Biochemist: The surface this nanobody covers is a patch of loops and helices on a DUF2007 domain-containing protein from a Deltaproteobacteria bacterium.

The target is: MAVIRLPEIEEIFTVLERLGVSREAVVIPLTKHDPGTARVLADERVEIVAPESATVAAWLPTLETLLRELLAGRAED

The starting nanobody is: EVQLVESGGGLVQAGDSLRLSCTASGRTLSGALVAWFRQAPGKEREFVSVIIFDNGSADYADSVRGRFSISADSAKNTVYLQMNSLKPEDTAVYYCAVTDYIRYYGGYTAGSYDHWGQGTQVTVSS

The predicted pose of the binder on its target:
Amino acid sequence: MAVIRLPEIEEIFTVLERLGVSREAVVIPLTKHDPGTARVLADERVEIVAPESATVAAWLPTLETLLRELLAGRAED
Amino acid sequence: EVQLVESGGGLVQAGDSLRLSCTASGRTLSGALVAWFRQAPGKEREFVSVIIFDNGSADYADSVRGRFSISADSAKNTVYLQMNSLKPEDTAVYYCAVTDYIRYYGGYTAGSYDHWGQGTQVTVSS
């Protein structure tokens, strides 16, 4: 079972900072699952799950797209 | 029920080494982020070191980098802190802590952790 590494967590935080997402609003499970997701939890935190099938570095553009879609959806609601 | 038990503390002289152990019962440390914090009298609990149990990815506070080493033993469900070149400033109660999630600043703050051990005293005399 693939598990995230500390440098990969920092890569994710760099995307969050660029998008203005508060670190307090995010939860990152240590266990990776394909295809990787970002979703809003019932308590309004954002859960980010890294994929198994790609490195986090390679996945960051996908994560940014997912987060931008979540942020845009929340602003329209 | 999760329990973390620290051991290996004691009274030593400056320059000595100690190895602390943190053994978990009630859960496997697989899938966990495990950290050591320490608290000197009258001070707040401060970060010492962190490890991702399954892959050994680790980091250290600047004050201990190069002197302390964190490691994991999956067979014993245990995390170790090897403390070399101990200084009187390292005197504190050392706590281990565990969580399944990354939150806040990536496990570098006490608020990131769900379960804590009771602590083991380390005293370094000059």

Where do they meet?

Structural biologist: Every structure and outcome here is computed, with no experiment behind it. Numbering is sequential along each chain, not by antibody convention. The binder's CDR2 loop lies against target residues Val3 to Leu6, while CDR3 reaches target Ile9, Phe13 and the stretch from Glu24 to Leu30. Each trial mutates the parent, the best design so far.

Biochemist: What's the predicted effect of p.Ser57Thr with p.Asp59Gly on binding?

Structural biologist: Negative. Binder Ser57 rests against target Arg5 and hydrogen-bonds to the backbone of Leu6, which binder Asp59 only grazes. The variant has no reliable placement, and neither mutation can be blamed alone.

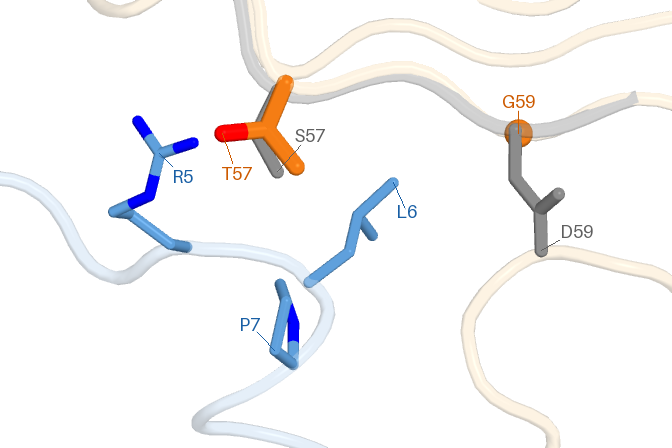
Mutations p.Ser57Thr and p.Asp59Gly overlaid on the parent's pose, with old side chains gray, new ones orange, and target Arg5, Leu6 and Pro7 blue. Throughout, dashed lines are the polar contacts of just the one model drawn; a bond that most other predictions lack is treated as absent in the text.

Biochemist: If we swap in p.Tyr105Phe and p.Gly106Phe, does the binder hold on any differently?

Structural biologist: Yes, its predicted hold weakens. Both original residues skim target Phe13. Extra hydrophobic surface might seem to suit that ring, but the variant's position becomes uncertain, leaving the cause unclear.

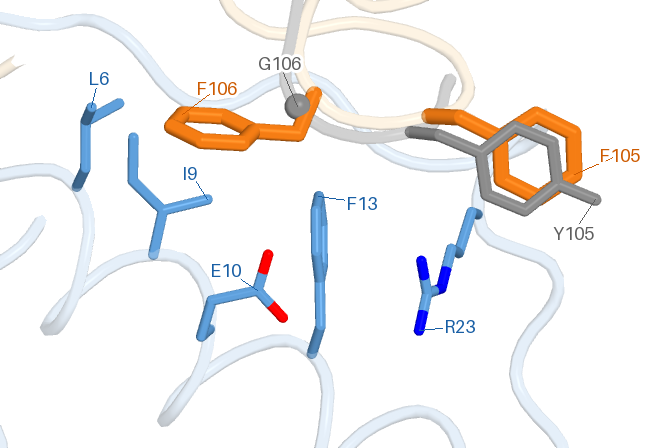
Mutations p.Tyr105Phe and p.Gly106Phe near target Ile9, Phe13 and Arg23.

Biochemist: What's p.Tyr108Ile likely to do to binding?

Structural biologist: Likely nothing, by prediction, so the parent stays. Binder Tyr108 brushes target Leu6 and Glu10, while isoleucine makes no consistent contact. Those glancing touches apparently contribute little.

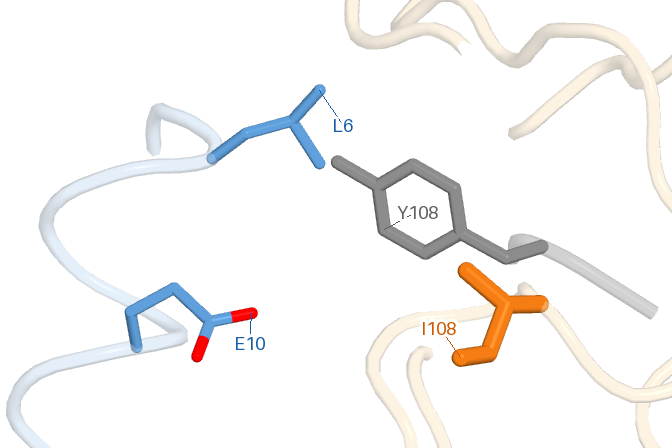
Mutation p.Tyr108Ile near target Leu6 and Glu10.

Biochemist: And the predicted effect of p.Asp100Lys?

Structural biologist: Neutral, and it isn't kept. The aspartate grazes target Leu30, and the lysine grazes Pro29 and Leu30. Charge seems unimportant at this CDR3 position.

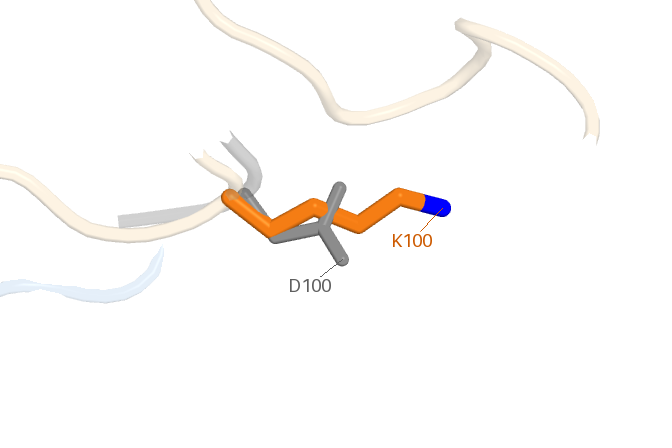
Mutation p.Asp100Lys, with no target residue near enough to draw.

Biochemist: Do p.Ala58Gly and p.Tyr101Leu change the hold?

Structural biologist: Yes, the modelled hold loosens. Binder Ala58 skims target Leu6, and binder Tyr101 leans on target Val27. The variant cannot be placed confidently; either a floppier CDR2 or the missing ring could be responsible.

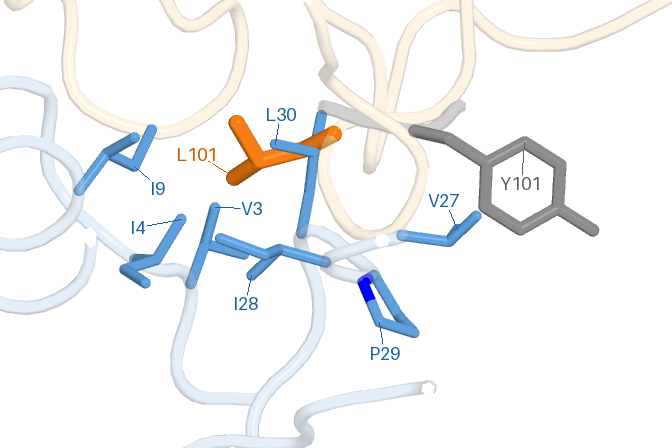
Mutation p.Tyr101Leu overlaid on the parent's pose, near target Val27, Ile28 and Pro29.

Biochemist: What's p.Ser57Gln likely to do?

Structural biologist: Diminish predicted binding. No dependable arrangement emerges. Serine fits against target Arg5 while bonding to the Leu6 backbone; glutamine is also polar, but probably too long for that geometry.

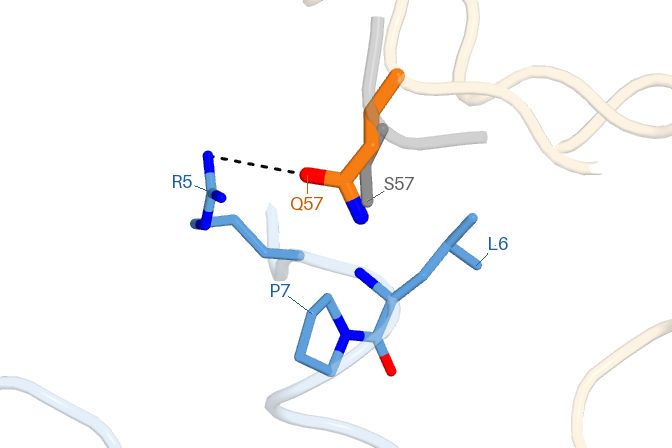
Mutation p.Ser57Gln near target Arg5, Leu6 and Pro7.

Biochemist: The computed effect of p.Asp100Trp?

Structural biologist: Negative. The binder's placement becomes doubtful, which the aspartate's faint touch on target Leu30 doesn't explain. Since flexible lysine is tolerated, rigid bulk may be the problem.

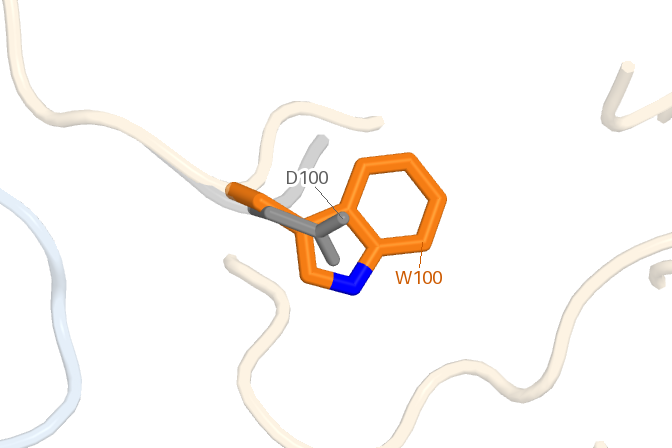
Mutation p.Asp100Trp, with no target residue near enough to draw.

Biochemist: With p.Ile52Val and p.Tyr104Gln, does it hold differently?

Structural biologist: Yes, it is predicted to hold better, and this becomes the parent. Binder Ile52 touches target Ile4, Arg5 and Leu6; the shorter valine keeps only Leu6. Binder Gln104 lies against target Glu24, as tyrosine does, and adds a backbone-to-backbone hydrogen bond with target Arg23. Another appears between binder Asp100 and target Leu30. Smaller side chains may let the backbones approach, though neither mutation is tested alone.

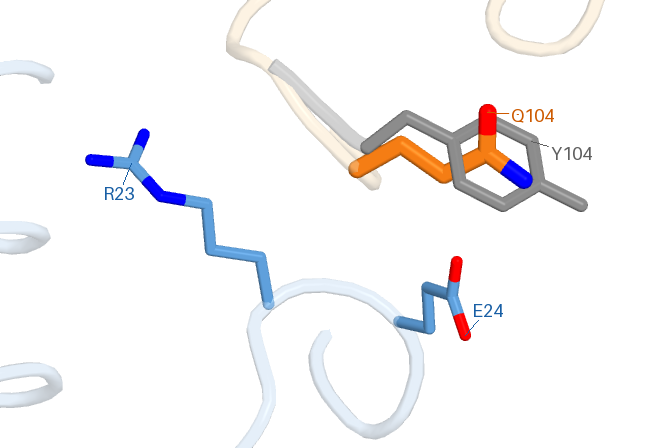
Mutation p.Tyr104Gln near target Arg23 and Glu24.

Biochemist: What should we expect from p.Ser57Trp?

Structural biologist: Greatly diminished predicted binding, with no credible docking. A large indole probably cannot fit where serine nestles against target Arg5 and the Leu6 backbone.

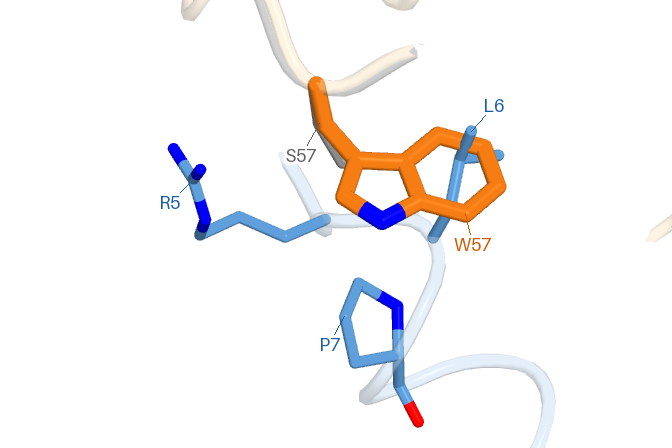
Mutation p.Ser57Trp overlaid on the parent's pose, near target Arg5, Leu6 and Pro7.

Biochemist: What's the predicted effect of p.Asn55Thr?

Structural biologist: Strongly negative. Binder Asn55 hydrogen-bonds to the backbone of target Val3 and Ile4, and meets target Arg5 through packing and its own backbone. The variant finds no settled position. Threonine is shorter and lacks the amide, so it probably cannot bridge that loop.

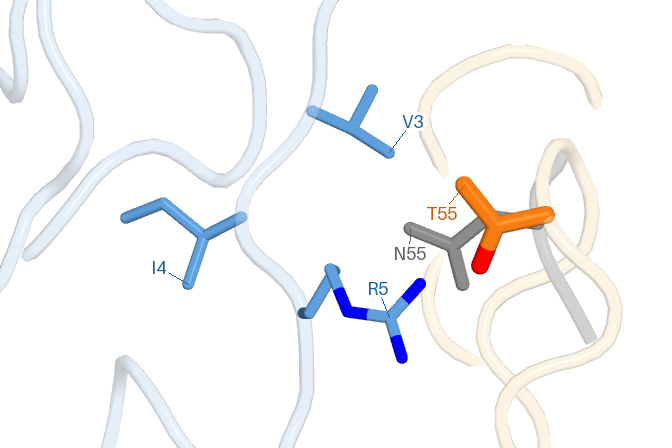
Mutation p.Asn55Thr near target Val3, Ile4 and Arg5.

Biochemist: If we swap in p.Leu33Val and p.Asp54Glu, does the grip change?

Structural biologist: Yes, the computed grip weakens. Leu33, in CDR1, brushes target Leu6 and Leu30, and binder Asp54 sits against target Val3. Both mutations preserve chemistry but alter reach; the resulting complex is too uncertain to say which matters.

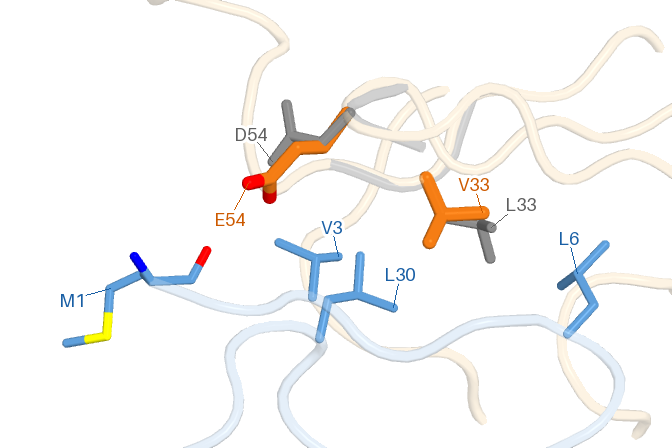
Mutations p.Leu33Val and p.Asp54Glu overlaid on the parent's pose, near target Val3, Leu6 and Leu30.

Biochemist: What's p.Ile102Ala likely to do?

Structural biologist: Enhance predicted binding, so it carries forward. The isoleucine contacts target Ile9, Phe13 and Leu30; alanine keeps only Ile9, but preserves the backbone-to-backbone hydrogen bond with target Ile28. Meanwhile, binder Leu33, Val50 and Tyr101 gain packing against target Leu30, Leu6 and Ile28, respectively. Removing bulk seems to let the surrounding surface settle closer.

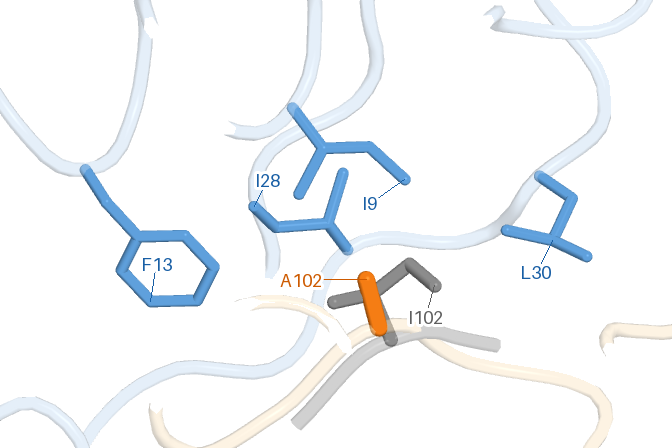
Mutation p.Ile102Ala near target Ile9, Phe13, Ile28 and Leu30.

Biochemist: The modelled effect of p.Gly31Ala with p.Thr109Ser?

Structural biologist: Positive, and both join the parent. Binder Gly31 grazes target Leu30, and alanine also grazes target Thr31. Binder position 109 has no lasting contact either way, so the contacts don't explain the gain.

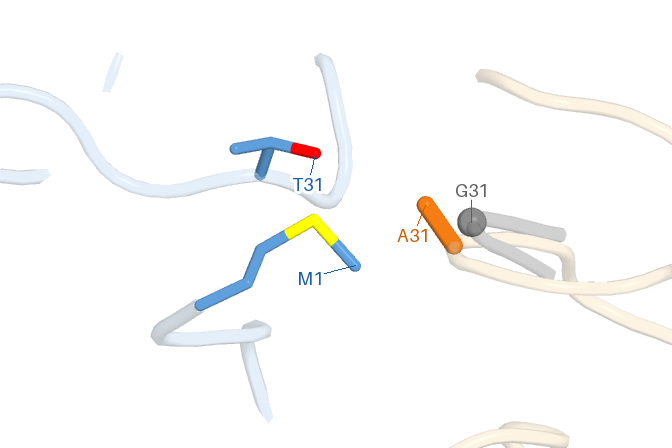
Mutation p.Gly31Ala near target Met1 and Thr31.

Biochemist: Does p.Asn55Thr change this parent's hold?

Structural biologist: Yes, the predicted hold is far weaker. Threonine rests against target Val3 and Arg5, but asparagine's hydrogen bonds to the Val3 and Ile4 backbone are gone. Packing apparently cannot replace them.

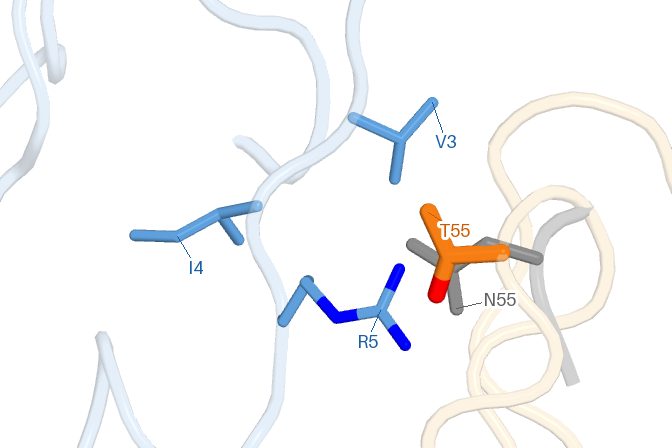
Mutation p.Asn55Thr beside target Val3, Ile4 and Arg5.

Biochemist: What are p.Ser57Val and p.Tyr108Asp likely to do?

Structural biologist: Sharply diminish predicted binding, leaving no trustworthy placement. Valine lacks the hydroxyl for bonding to the target's Leu6 backbone, and aspartate brings negative charge near target Glu10. Either could hurt.

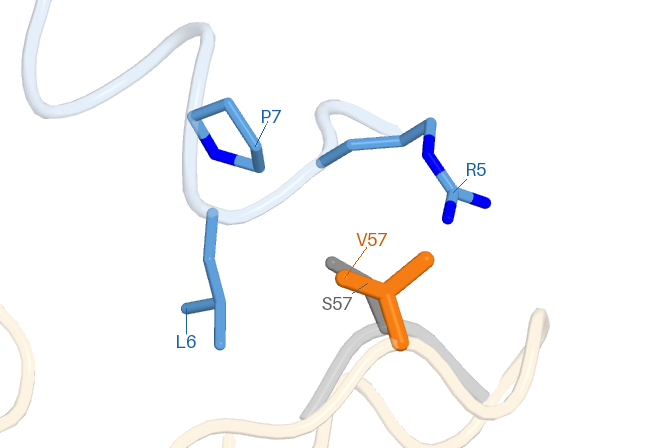
Mutation p.Ser57Val overlaid on the parent's pose, near target Arg5, Leu6 and Pro7.

Biochemist: What's the computed effect of p.Val52Pro with p.Asp100Ser?

Structural biologist: Strongly negative. Binder Val52 presses on target Leu6, while binder Asp100 now only skims target Ile28 to Leu30. The variant docks unconvincingly. Proline may distort CDR2, but serine's share is unknown.

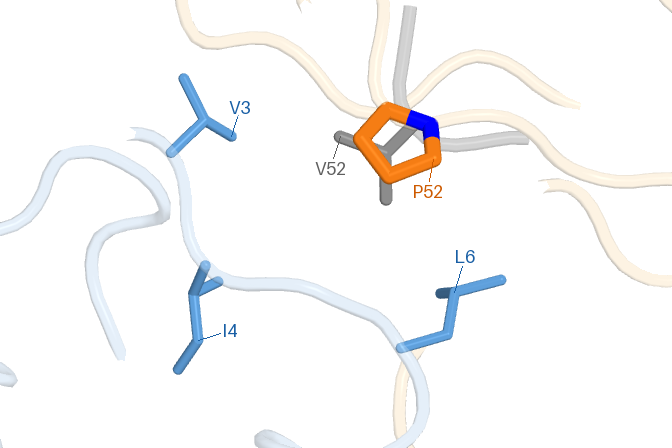
Mutation p.Val52Pro near target Val3, Ile4 and Leu6.

Biochemist: If we swap in p.Val50Ile, does it hold differently?

Structural biologist: Yes, it is expected to hold better, and the mutation stays. Both side chains meet target Leu6; isoleucine's extra carbon plausibly fills the space beside it more snugly.

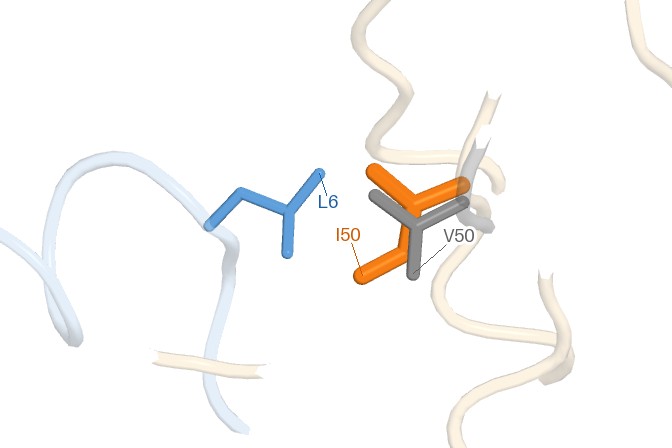
Mutation p.Val50Ile near target Leu6.

Biochemist: Which design comes out best overall?

Structural biologist: That one, carrying p.Gly31Ala, p.Val50Ile, p.Ile52Val, p.Ile102Ala, p.Tyr104Gln and p.Thr109Ser. Its interface is confidently modelled, and its predicted binding is far better than the start's.

Its sequence is: EVQLVESGGGLVQAGDSLRLSCTASGRTLSAALVAWFRQAPGKEREFVSIIVFDNGSADYADSVRGRFSISADSAKNTVYLQMNSLKPEDTAVYYCAVTDYARQYGGYSAGSYDHWGQGTQVTVSS

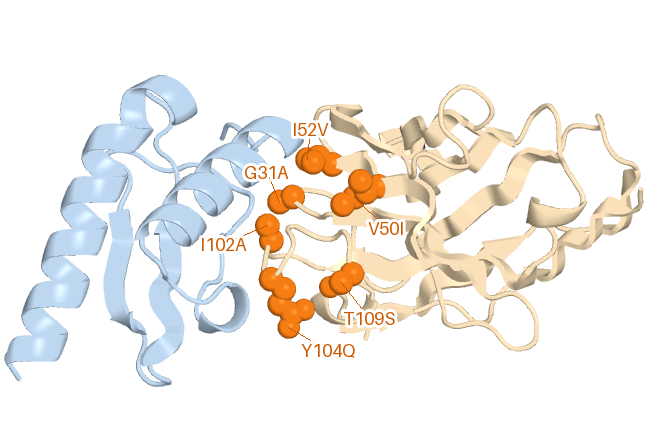
The final complex, with the target pale blue, the binder pale orange and the changed side chains as orange spheres.

Biochemist: So what does this target want from a binder?

Structural biologist: The predictions favor hydrogen bonds to its exposed backbone, surrounded by well-fitted hydrophobic packing. In CDR2, that means Asn55's amide for target Val3 and Ile4, Ser57's small hydroxyl for target Leu6, and aliphatic Ile50 and Val52 against that same leucine. In CDR3, small Ala102 and polar Gln104 pair their backbones with target Ile28 and Arg23. Binder Tyr101 covers target Ile28 and Pro29, and binder Leu33 covers target Leu30.

On the binder, they disfavor threonine at 55, larger residues at 57, tryptophan at 100 and, less certainly, proline at 52. Even facing a hydrophobic patch, as at 102, a smaller side chain can be the better predicted fit.